# Reading a helix-turn-helix surface with an antibody Fv

The target is a DNA-binding, helix-turn-helix domain containing protein from a Parcubacteria group bacterium; the sequence used may be one domain of it.

Target sequence: MNDLKEELRDILLRHEGPEMAITAKTMAHMFGYKDDRAIRLAIRDLITEGLPVASLTENTPGYFIVTNRQQAEQYALSIKSRLISDAIRRRDFRRAADQWLTPAVQQKLI

The binder is an antibody Fv, a paired heavy and light variable domain.

Starting design: VH: QVQLVQSGAEVKKPGSSVKVSCKASGGSLSSSSGWLSWVRQAPGQGLEWMGGINFPSGAINYAQKFQGRVTITADESTSTAYMELSSLRSEDTAVYYCARMPPVTGAHVWGQGTTVTVSS VL: DIQMTQSPSSVSTSVGDRVTITCRASQDIDRFLAWYQQKPGKAPKLLIYDATSLKSGVPSRFSGSGSGTDFTLTISTLQPEDFATYYCQQLISPAQTFGGGTKVDIK

Computed backbone of the complex, before any changes:
Amino acid sequence: MNDLKEELRDILLRHEGPEMAITAKTMAHMFGYKDDRAIRLAIRDLITEGLPVASLTENTPGYFIVTNRQQAEQYALSIKSRLISDAIRRRDFRRAADQWLTPAVQQKLI
Amino acid sequence: QVQLVQSGAEVKKPGSSVKVSCKASGGSLSSSSGWLSWVRQAPGQGLEWMGGINFPSGAINYAQKFQGRVTITADESTSTAYMELSSLRSEDTAVYYCARMPPVTGAHVWGQGTTVTVSS
Amino acid sequence: DIQMTQSPSSVSTSVGDRVTITCRASQDIDRFLAWYQQKPGKAPKLLIYDATSLKSGVPSRFSGSGSGTDFTLTISTLQPEDFATYYCQQLISPAQTFGGGTKVDIK
Repeated sequence: MNDLKEELRDILLRHEGPEMAITAKTMAHMFGYKDDRAIRLAIRDLITEGLPVASLTENTPGYFIVTNRQQAEQYALSIKSRLISDAIRRRDFRRAADQWLTPAVQQKLI
Repeated sequence: QVQLVQSGAEVKKPGSSVKVSCKASGGSLSSSSGWLSWVRQAPGQGLEWMGGINFPSGAINYAQKFQGRVTITADESTSTAYMELSSLRSEDTAVYYCARMPPVTGAHVWGQGTTVTVSS
Repeated sequence: DIQMTQSPSSVSTSVGDRVTITCRASQDIDRFLAWYQQKPGKAPKLLIYDATSLKSGVPSRFSGSGSGTDFTLTISTLQPEDFATYYCQQLISPAQTFGGGTKVDIK
């Protein structure tokens, strides 16, 4: 049963564009959650089902339905930027772990 | 299609407690998300929100005025919610409603009301 | 709890008149406001939800406006069946408080 997801669909369809954004904290409070994790998980499911929900974190925090391609592209680019950063972090972590776990290097760092 | 059916009228003495039931028929309490809320209306007075329970979060909230005197519970196996009000006074004489209160769409499903009369 | 201040508390009016009822919230409630009509001995009937959306089956002479803290219910041309008490309710917080009501009576 995904009635929370459908309640959030109804809310978000009335919040078009970044000036009408609604925060996950507000939606969590509305449904009696102490944090916004359930809200964010439901929004992820809505996006998977085809609802174009975006978020901008600067001067307009919260979630909204995109009204033009520029808004959609901005959010897609922010997601891509995070993916790239995480890929770099993964590469750098692997390099560090390989060097650290080499017996000679590991012994020097005691 | 979901209907809310409440327990019958009660006459109580001051200082006692009353427990009003609200049974969902044509569905279950938890089959849809949102608040199931309790609202009372004293004779000639306005609507007064008392408290509610949310599905699926399980959150329970009470109006500050009733904190400490009201207890809301639910039994999923019987699709029944309960509101118990303790330390009754004559000013608690009212009709008590349960209603589904989804935040966006408001309350379009109400119980029939339960009259509670508190008299010596 | 969020306080909802409704005005006027009553109005005496005639069939055909325009009636305006206001509701002010003690803090920003976005658009999460509902309007109800209640006749004696009956449960409240939902008229408008989400501040401006007309419930299916409600006549178009009813309209809602506003957002944030100030909201209005308008009955454009009052009909005999519209004599009733009207309530606003905020739904943004778990404590879903009502306004004090506005009784619309025949003049």

Binder residues carry the prefix H: or L:, and residues without a prefix belong to the target. Numbering runs sequentially along each chain. Structures and outcomes alike are computed, not measured: a model's judgement of the interface, not a laboratory assay, settles each trial, and whether any of these designs really binds is unknown.

The starting design sits across two helices and the loops beside them. The heavy chain covers one end. In CDR-H1, the backbones of H:Ser32 and H:Ser33 hydrogen-bond to Asp3, and the side chain of H:Trp35 hydrogen-bonds to the backbone of Met30. In CDR-H2, H:Asn54 packs against Phe31, H:Ser57 hydrogen-bonds to the backbone of Phe31, and H:Ala59 rests on Gly32. In CDR-H3, H:Pro103 covers Met30 and Phe31, while H:Val104 meets Ile11.

The light chain covers the other end. L:Asp30 hydrogen-bonds to His15, L:Phe32 fills a greasy patch of Ile11, Ile22 and Met30, and L:Asp50 forms a salt bridge with Arg14. L:Ile92 and L:Pro94 lie against Thr26 and His29.

Each trial modifies the reference, the best design so far. Only a design that ranks better replaces it, and then all its substitutions carry forward.

## The light-chain loops over Arg14, Met30 and His29

Trial 1 makes two substitutions in CDR-L3: L:Leu91 to Ile and L:Ser93 to Asn. The modelled interaction gets far weaker, and the reference stays. In the reference, L:Leu91 grazes Met30 and L:Ser93 grazes His29. The variant has no trustworthy predicted placement, so its new contacts cannot be read. Such light contacts do not explain so large a drop.

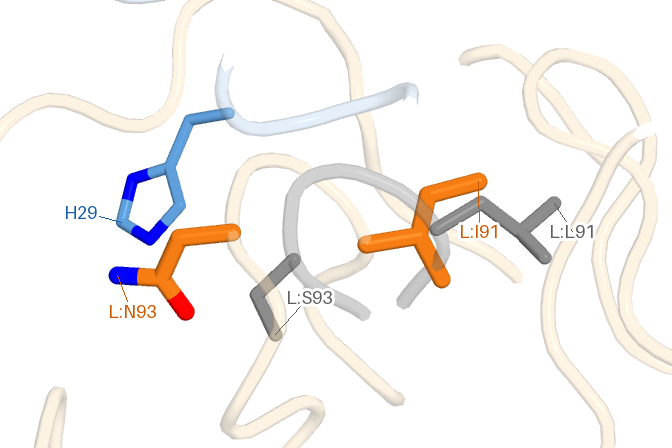
Close-up of L:Ser93 to Asn and L:Leu91 to Ile near target His29, with the old side chains gray, the new ones orange and the target blue. Here and below, any dashes link polar atoms that lie close in one sampled model; the text goes by what most predictions agree on, which may be fewer bonds.

Trial 2 pairs L:Tyr49 to Arg, in the framework, with L:Pro94 to Phe, in CDR-L3. It ranks far worse in the prediction, so the reference is kept. L:Tyr49 lies at the edge of Arg14, and L:Pro94 packs against His29; neither replacement settles into a reliable pose. Placing a second positive charge near Arg14 may contribute, though the pair cannot be separated.

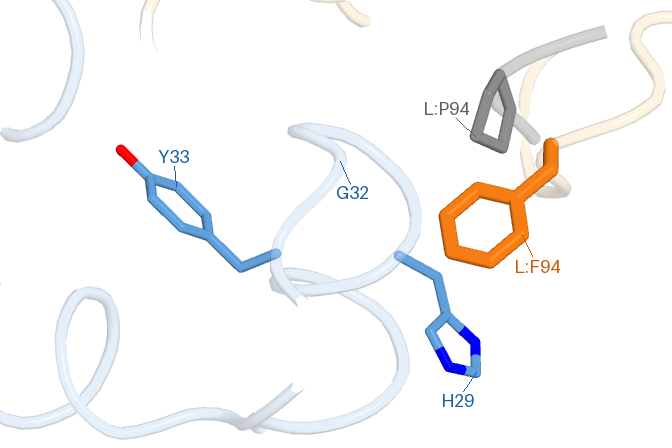
Close-up of L:Pro94 to Phe with target His29, Gly32 and Tyr33.

Trial 3 changes both third loops, with H:Val104 to Thr and L:Ile92 to Phe. The modelled interaction is essentially unchanged, so neither substitution is carried forward. H:Thr104 still packs against Ile11 and also reaches Glu7, and L:Phe92 keeps the contact with Thr26. A hydrogen bond from H:Ser33 to the backbone of Asp3 disappears. The new contact and the lost bond may roughly offset each other.

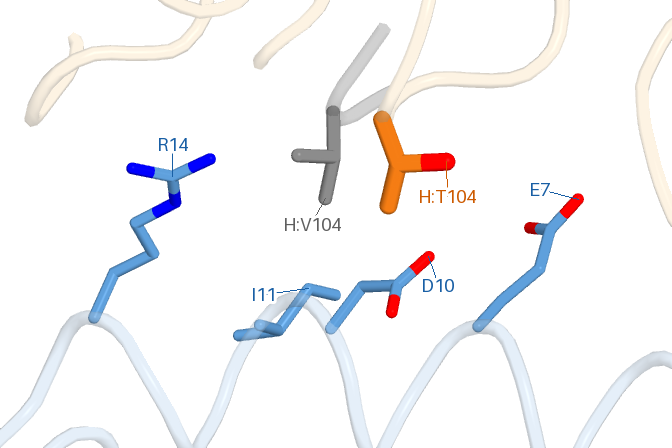
Close-up of H:Val104 to Thr with target Glu7, Asp10, Ile11 and Arg14.

Trial 4 alters neighbours in CDR-L1, L:Arg31 to Thr and L:Phe32 to His. It ranks far worse, and the reference does not move. L:Arg31 only brushes Arg14, whereas L:Phe32 packs on Ile11, Ile22 and Met30. The prediction gives no dependable position for the new side chains. Histidine is more polar than phenylalanine, which probably suits this greasy patch less well.

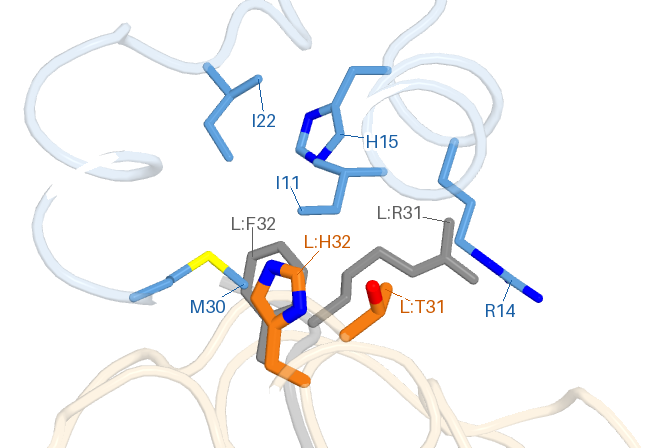
Close-up of L:Phe32 to His and L:Arg31 to Thr with target Arg14, His15, Ile11, Ile22 and Met30.

## The heavy-chain loops and the CDR-L1 aromatic

Trial 5 combines H:Ser57 to Trp in CDR-H2 with H:Pro102 to Arg in CDR-H3. The predicted interaction becomes far weaker, leaving the reference as it was. H:Arg102 gains a salt bridge with Glu7, where H:Pro102 made only slight contact. H:Trp57 still packs on Tyr33 but loses the hydrogen bond to the backbone of Phe31, and H:Asn54 no longer packs on Phe31. The bulk of tryptophan may disturb this edge, at a cost the new charge pair does not cover.

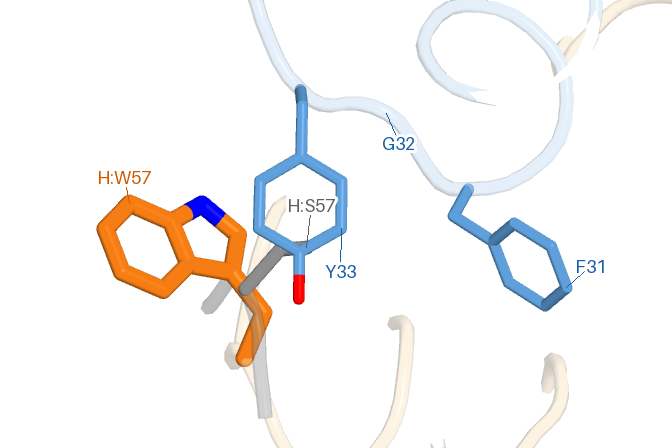
Close-up of H:Ser57 to Trp with target Phe31, Gly32 and Tyr33.

Trial 6 replaces two aromatics in first loops, H:Trp35 to Arg and L:Phe32 to Trp. Its modelled interface ranks far worse, and both substitutions are dropped. H:Trp35 packs on Gly32 and hydrogen-bonds to the backbone of Met30; L:Phe32 fills the Ile11, Ile22 and Met30 patch. Neither new side chain has a credible placement. Arginine gives up the broad aromatic surface of H:Trp35, a plausible part of the loss.

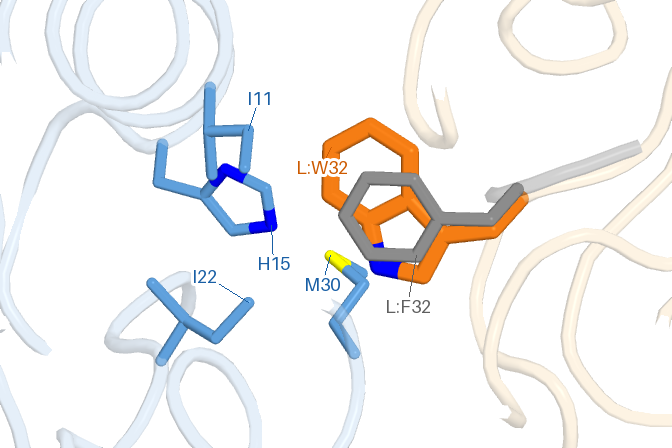
Close-up of L:Phe32 to Trp, the variant laid onto the earlier design's pose, with target Ile11, His15, Ile22 and Met30.

Trial 7 joins H:Ser57 to Thr in CDR-H2 with L:Phe32 to Met in CDR-L1. Again the modelled interaction gets far weaker, and the reference holds. H:Ser57 hydrogen-bonds to the backbone of Phe31 and packs on Tyr33, while L:Phe32 covers its greasy patch. The variant's pose is too uncertain to interpret. Methionine is greasy but lacks an aromatic ring, which may matter here.

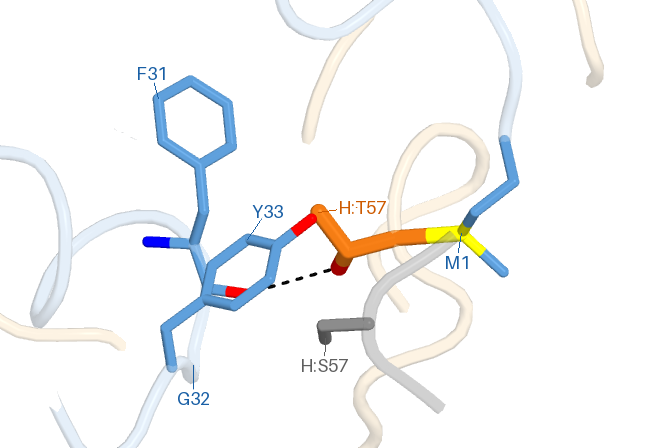
Close-up of H:Ser57 to Thr with target Met1, Phe31, Gly32 and Tyr33.

Trial 8 makes two substitutions in CDR-H3, H:Pro102 to Arg and H:Val104 to Thr. This design ranks better in the prediction, and both substitutions enter the reference. H:Arg102 forms salt bridges with Asp3 and Glu7, where H:Pro102 only grazed Glu7. H:Thr104 packs on Glu7 as well as Ile11. L:Asp30 now packs on His15, though H:Ser33 loses its hydrogen bond to the backbone of Asp3. A positive charge beside two acidic residues is a likely source of the gain, but the pair is not separated.

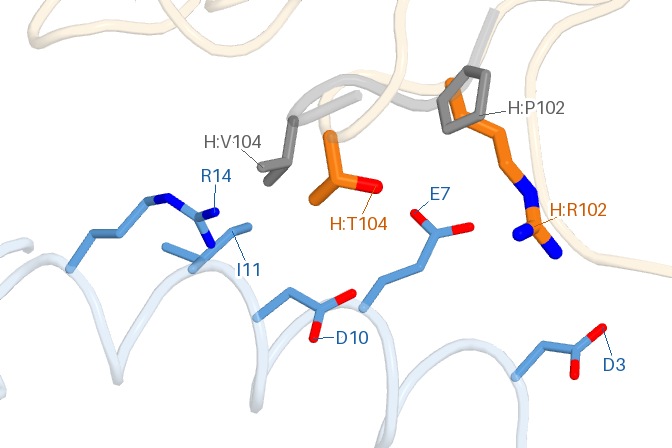
Close-up of H:Val104 to Thr and H:Pro102 to Arg with target Asp3, Glu7, Asp10, Ile11 and Arg14.

## CDR-L2 and the tip of CDR-H2

Trial 9 brings together L:Asp50 to Trp in CDR-L2 and L:Ala95 to Pro in CDR-L3. The modelled interaction gets stronger, and the reference now includes both. L:Asp50 held Arg14 by a salt bridge; L:Trp50 instead packs across Arg14 and His15. Position L:95 has no lasting target contact before or after. The H:Ser33 backbone bond to Asp3 and the L:Pro94 packing on His29 are lost. The broad aromatic surface may outweigh the missing charge pair, although proline's share is unknown.

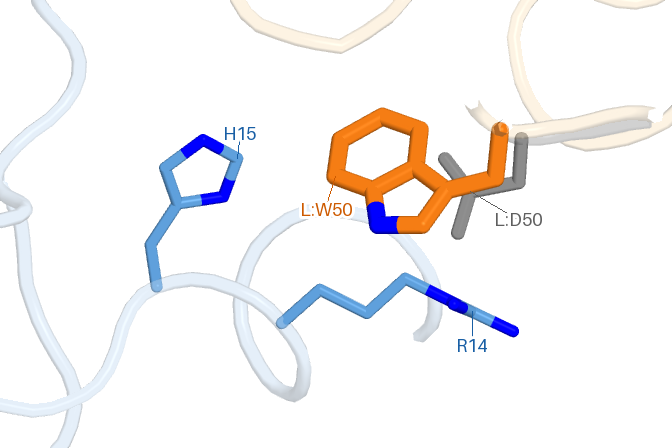
Close-up of L:Asp50 to Trp with target Arg14 and His15.

Trial 10 introduces H:Asn54 to Tyr in CDR-H2 and L:Lys55 to Glu in CDR-L2. It ranks better again, and both substitutions are carried forward. H:Asn54 only packed on Phe31; H:Tyr54 keeps that contact, packs on Glu7 and hydrogen-bonds to it. The backbone of H:Gly34 also gains a hydrogen bond to Glu7, and H:Thr104 extends to Asp10 and Arg14, while H:Ser33 gives up its bond to Glu7. L:Glu55 makes no lasting target contact, as L:Lys55 did not. Tyrosine's ring and polar hydroxyl suit a site that is partly aromatic and partly acidic, a likely but unisolated reason.

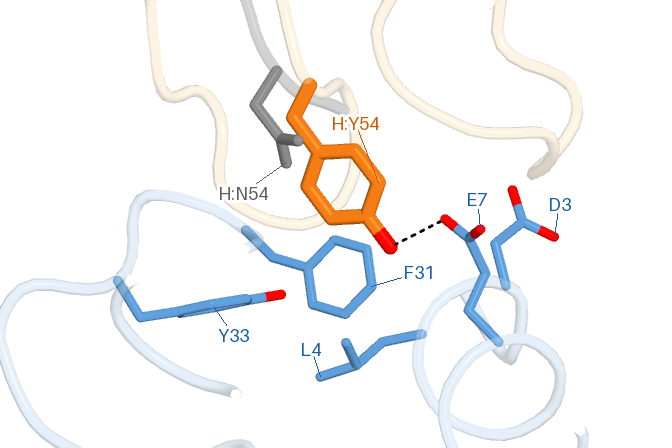
Close-up of H:Asn54 to Tyr with target Asp3, Leu4, Glu7, Phe31 and Tyr33.

Trial 11 tests L:Phe32 to Val in CDR-L1 with L:Pro94 to Gln in CDR-L3. The predicted interaction turns far weaker, so the reference remains. L:Phe32 now packs on Ile11, His15, Ile22 and Met30; L:Val32 keeps only Met30. L:Gln94 exchanges packing on Met30 for a hydrogen bond to its backbone, and L:Arg31 gains one to the backbone of Arg14. H:Tyr54 loses its bond to Glu7. Valine is probably too small to fill the patch.

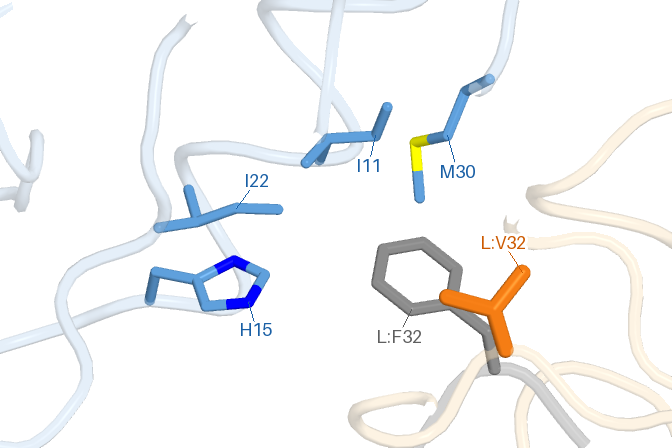
Close-up of L:Phe32 to Val with target Ile11, His15, Ile22 and Met30.

## CDR-H1 beside the acidic helix

Trial 12 changes H:Ser32 to Asn in CDR-H1 and L:Ile92 to Ser in CDR-L3. Its modelled interface ranks far worse, and neither change is kept. H:Ser32 hydrogen-bonds to Asp3 through both backbone and side chain; H:Asn32 is left with only a glancing contact. L:Ser92 loses the packing on Thr26 and just reaches Met30, and L:Phe32 retreats from His15. Serine's small, polar side chain offers less greasy surface than isoleucine, which fits part of the loss.

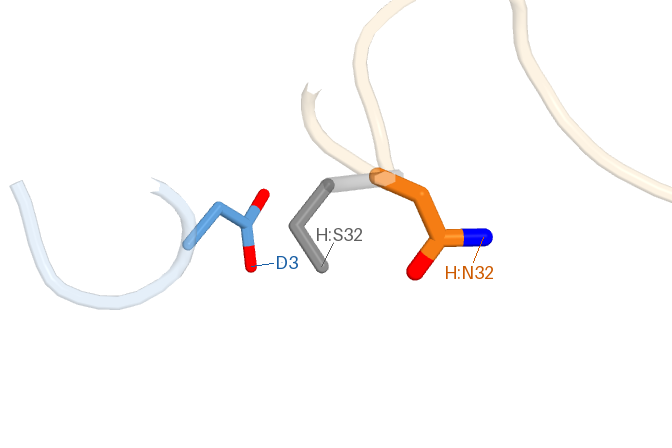
Close-up of H:Ser32 to Asn with target Asp3.

Trial 13 modifies both first loops, H:Gly34 to Tyr and L:Phe32 to His. The modelled interaction is far weaker, and the reference is unchanged. The backbone of H:Gly34 hydrogen-bonds to Glu7, but H:Tyr34 has no stable target contact. L:His32 packs only on Met30, losing Ile11, His15 and Ile22. H:Tyr54 and H:Thr104 also lose contacts with the acidic helix. Histidine's polarity is again a plausible weakness in the greasy patch, while the glycine change may add its own cost.

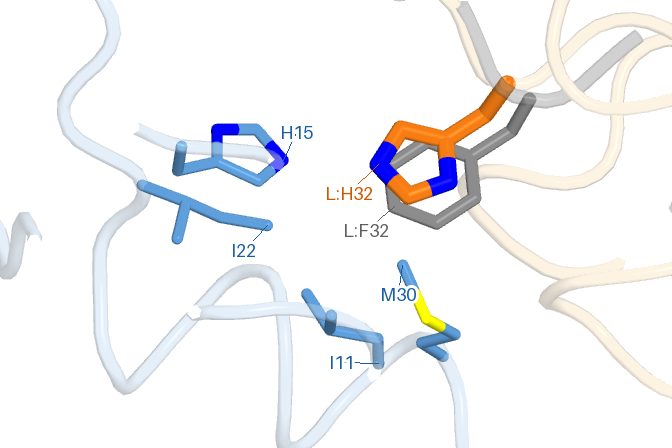
Close-up of L:Phe32 to His with target Ile11, His15, Ile22 and Met30.

Trial 14 sets H:Tyr54 to Asn in CDR-H2 and L:Trp50 to Asp in CDR-L2. It ranks worse, a plain rather than large drop, and the reference keeps both aromatics. H:Asn54 retains Phe31 but loses Glu7. L:Asp50 restores the salt bridge with Arg14 but loses His15. H:Ser33 regains a bond to Glu7, yet the H:Gly34 backbone bond goes. Less aromatic surface is a reasonable explanation, shared between two positions.

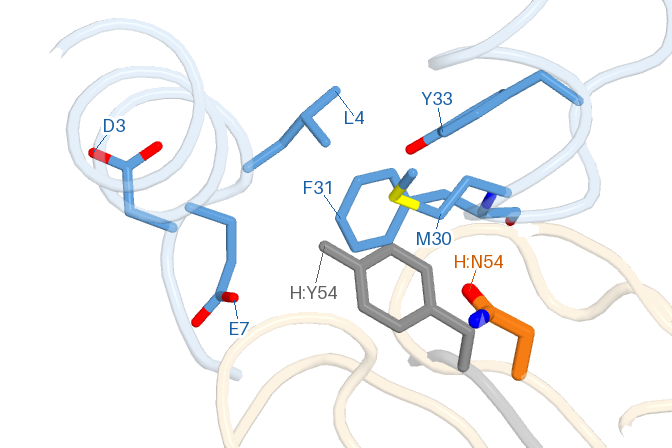
Close-up of H:Tyr54 to Asn with target Asp3, Leu4, Glu7, Met30, Phe31 and Tyr33.

Trial 15 combines H:Ser33 to Arg in CDR-H1 with H:Thr104 to Val in CDR-H3. The prediction shows no clear change, so the reference stays. H:Arg33 packs on Glu6 and Glu7 and forms a salt bridge with Asp10, where H:Ser33 barely met Glu7. H:Val104 keeps the contacts of threonine with Asp10, Ile11 and Arg14. The H:Tyr54 bond to Glu7 is lost, which may cancel some of the benefit of the added charge pair.

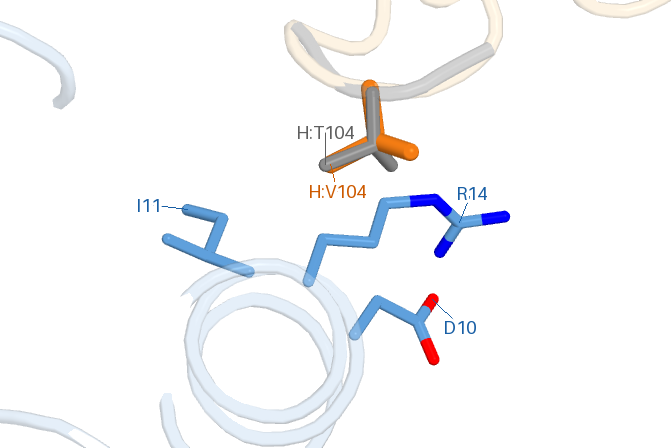
Close-up of H:Thr104 to Val with target Asp10, Ile11 and Arg14.

Trial 16 takes H:Ser33 to Ile in CDR-H1 and L:Leu91 to Lys in CDR-L3. The modelled interaction gets weaker, and both substitutions are left out. H:Ile33 has no steady target contact, and L:Lys91 meets Met30 only as lightly as leucine did. H:Trp35 loses its hydrogen bond to the backbone of Met30 and its packing on Gly32, and the H:Gly34 backbone bond also disappears. A greasy side chain at H:33 offers nothing polar to the nearby acidic helix, perhaps part of the reason.

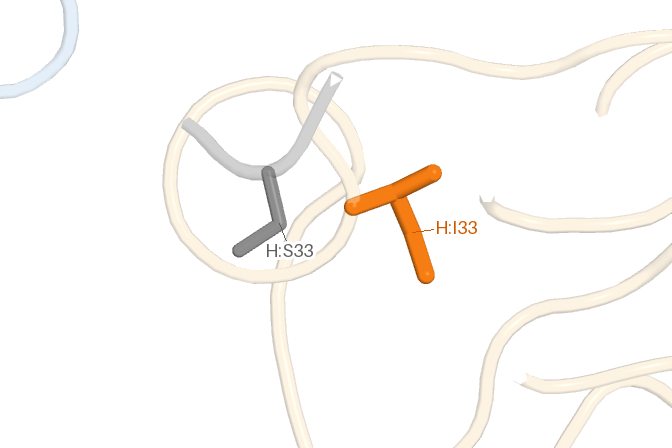
Close-up of H:Ser33 to Ile, the old binder laid onto the new pose, with no target residue close enough to be drawn.

## The heavy-chain prolines over Met30 and Phe31

Trial 17 replaces two prolines, H:Pro56 to Ile in CDR-H2 and H:Pro103 to Phe in CDR-H3. It ranks far worse, and the reference retains both prolines. H:Ile56 gains packing on Asp3, Leu4, Glu7 and Phe31, and H:Phe103 still covers Met30 and Phe31. Against that, H:Trp35 loses its packing on Phe31 and Gly32, and H:Tyr54 loses its bond to Glu7. These mixed contacts do not fully explain the size of the drop.

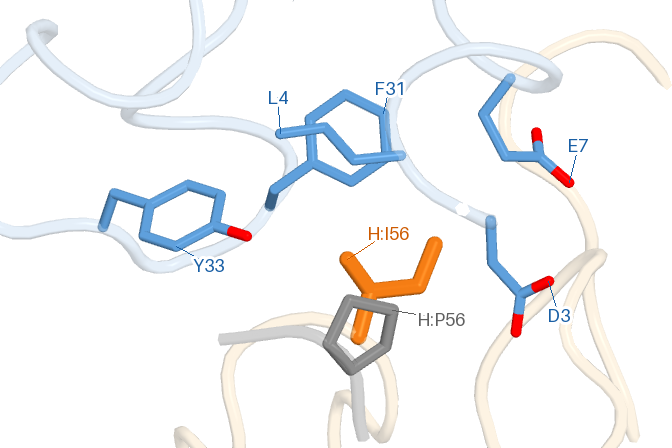
Close-up of H:Pro56 to Ile with target Asp3, Leu4, Glu7, Phe31 and Tyr33.

Trial 18 couples H:Pro103 to Leu in CDR-H3 with L:Trp50 to Tyr in CDR-L2. The modelled interaction gets far weaker, and neither substitution is adopted. H:Leu103 preserves the contacts with Met30 and Phe31, but L:Tyr50 packs only on Arg14, without His15. H:Arg102 loses its salt bridge with Glu7, and L:Pro94 its packing on Met30. The lost charge pair is a plausible contributor, without showing which substitution disturbs it.

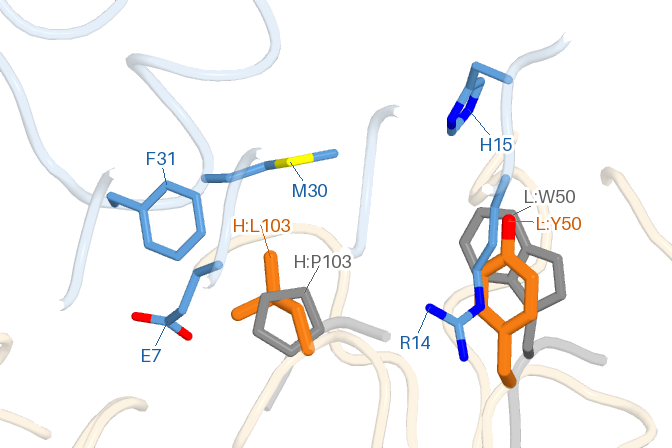
Close-up of H:Pro103 to Leu and L:Trp50 to Tyr with target Glu7, Arg14, His15, Met30 and Phe31.

## The best design and what this target wants

The overall best is the design from Trial 10, which ranks far better than the start in the prediction. It carries H:Arg102, H:Thr104, L:Trp50, L:Pro95, H:Tyr54 and L:Glu55.

Final design: VH: QVQLVQSGAEVKKPGSSVKVSCKASGGSLSSSSGWLSWVRQAPGQGLEWMGGIYFPSGAINYAQKFQGRVTITADESTSTAYMELSSLRSEDTAVYYCARMRPTTGAHVWGQGTTVTVSS VL: DIQMTQSPSSVSTSVGDRVTITCRASQDIDRFLAWYQQKPGKAPKLLIYWATSLESGVPSRFSGSGSGTDFTLTISTLQPEDFATYYCQQLISPPQTFGGGTKVDIK

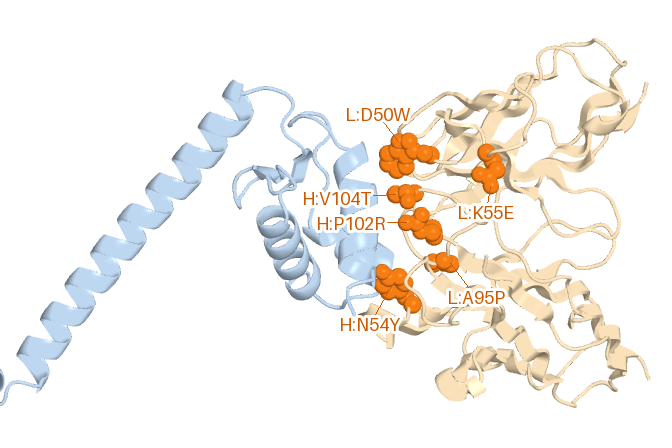
The whole final complex, with the target pale blue, the binder pale orange and the side chains that differ from the start shown as orange spheres.

The predictions favor a binder that meets the acidic helix with positive charge and polar groups. H:Arg102 faces Glu7 and Asp10 in the final model, and H:Tyr54 serves both Glu7 and Phe31. Each arrived with a partner, so its separate value is unproven, and the failure with H:Trp57 shows that a salt bridge at H:102 is not enough alone. H:104 appears to accept threonine or valine.

At the light-chain end, they favor phenylalanine at L:32 and tryptophan at L:50. Histidine, tryptophan, methionine and valine at L:32 all accompany large losses, always beside another change. Aspartate and tyrosine at L:50 also fare worse in company. L:92 seems to want a greasy side chain: phenylalanine keeps the contact with Thr26, and serine does not.

Around Met30 to Tyr33, the safest course is to keep H:Trp35, H:Ser57 and H:Pro103, and to retain H:Ser32 and H:Gly34 beside Asp3 and Glu7. Every replacement tried at these five positions coincides with a far weaker prediction, though none was tested alone. H:33 looks more forgiving of arginine than of isoleucine. Above all, the predictions caution against judging a substitution by its own new contacts: several gain local packing or a charge pair while the interface as a whole ranks worse.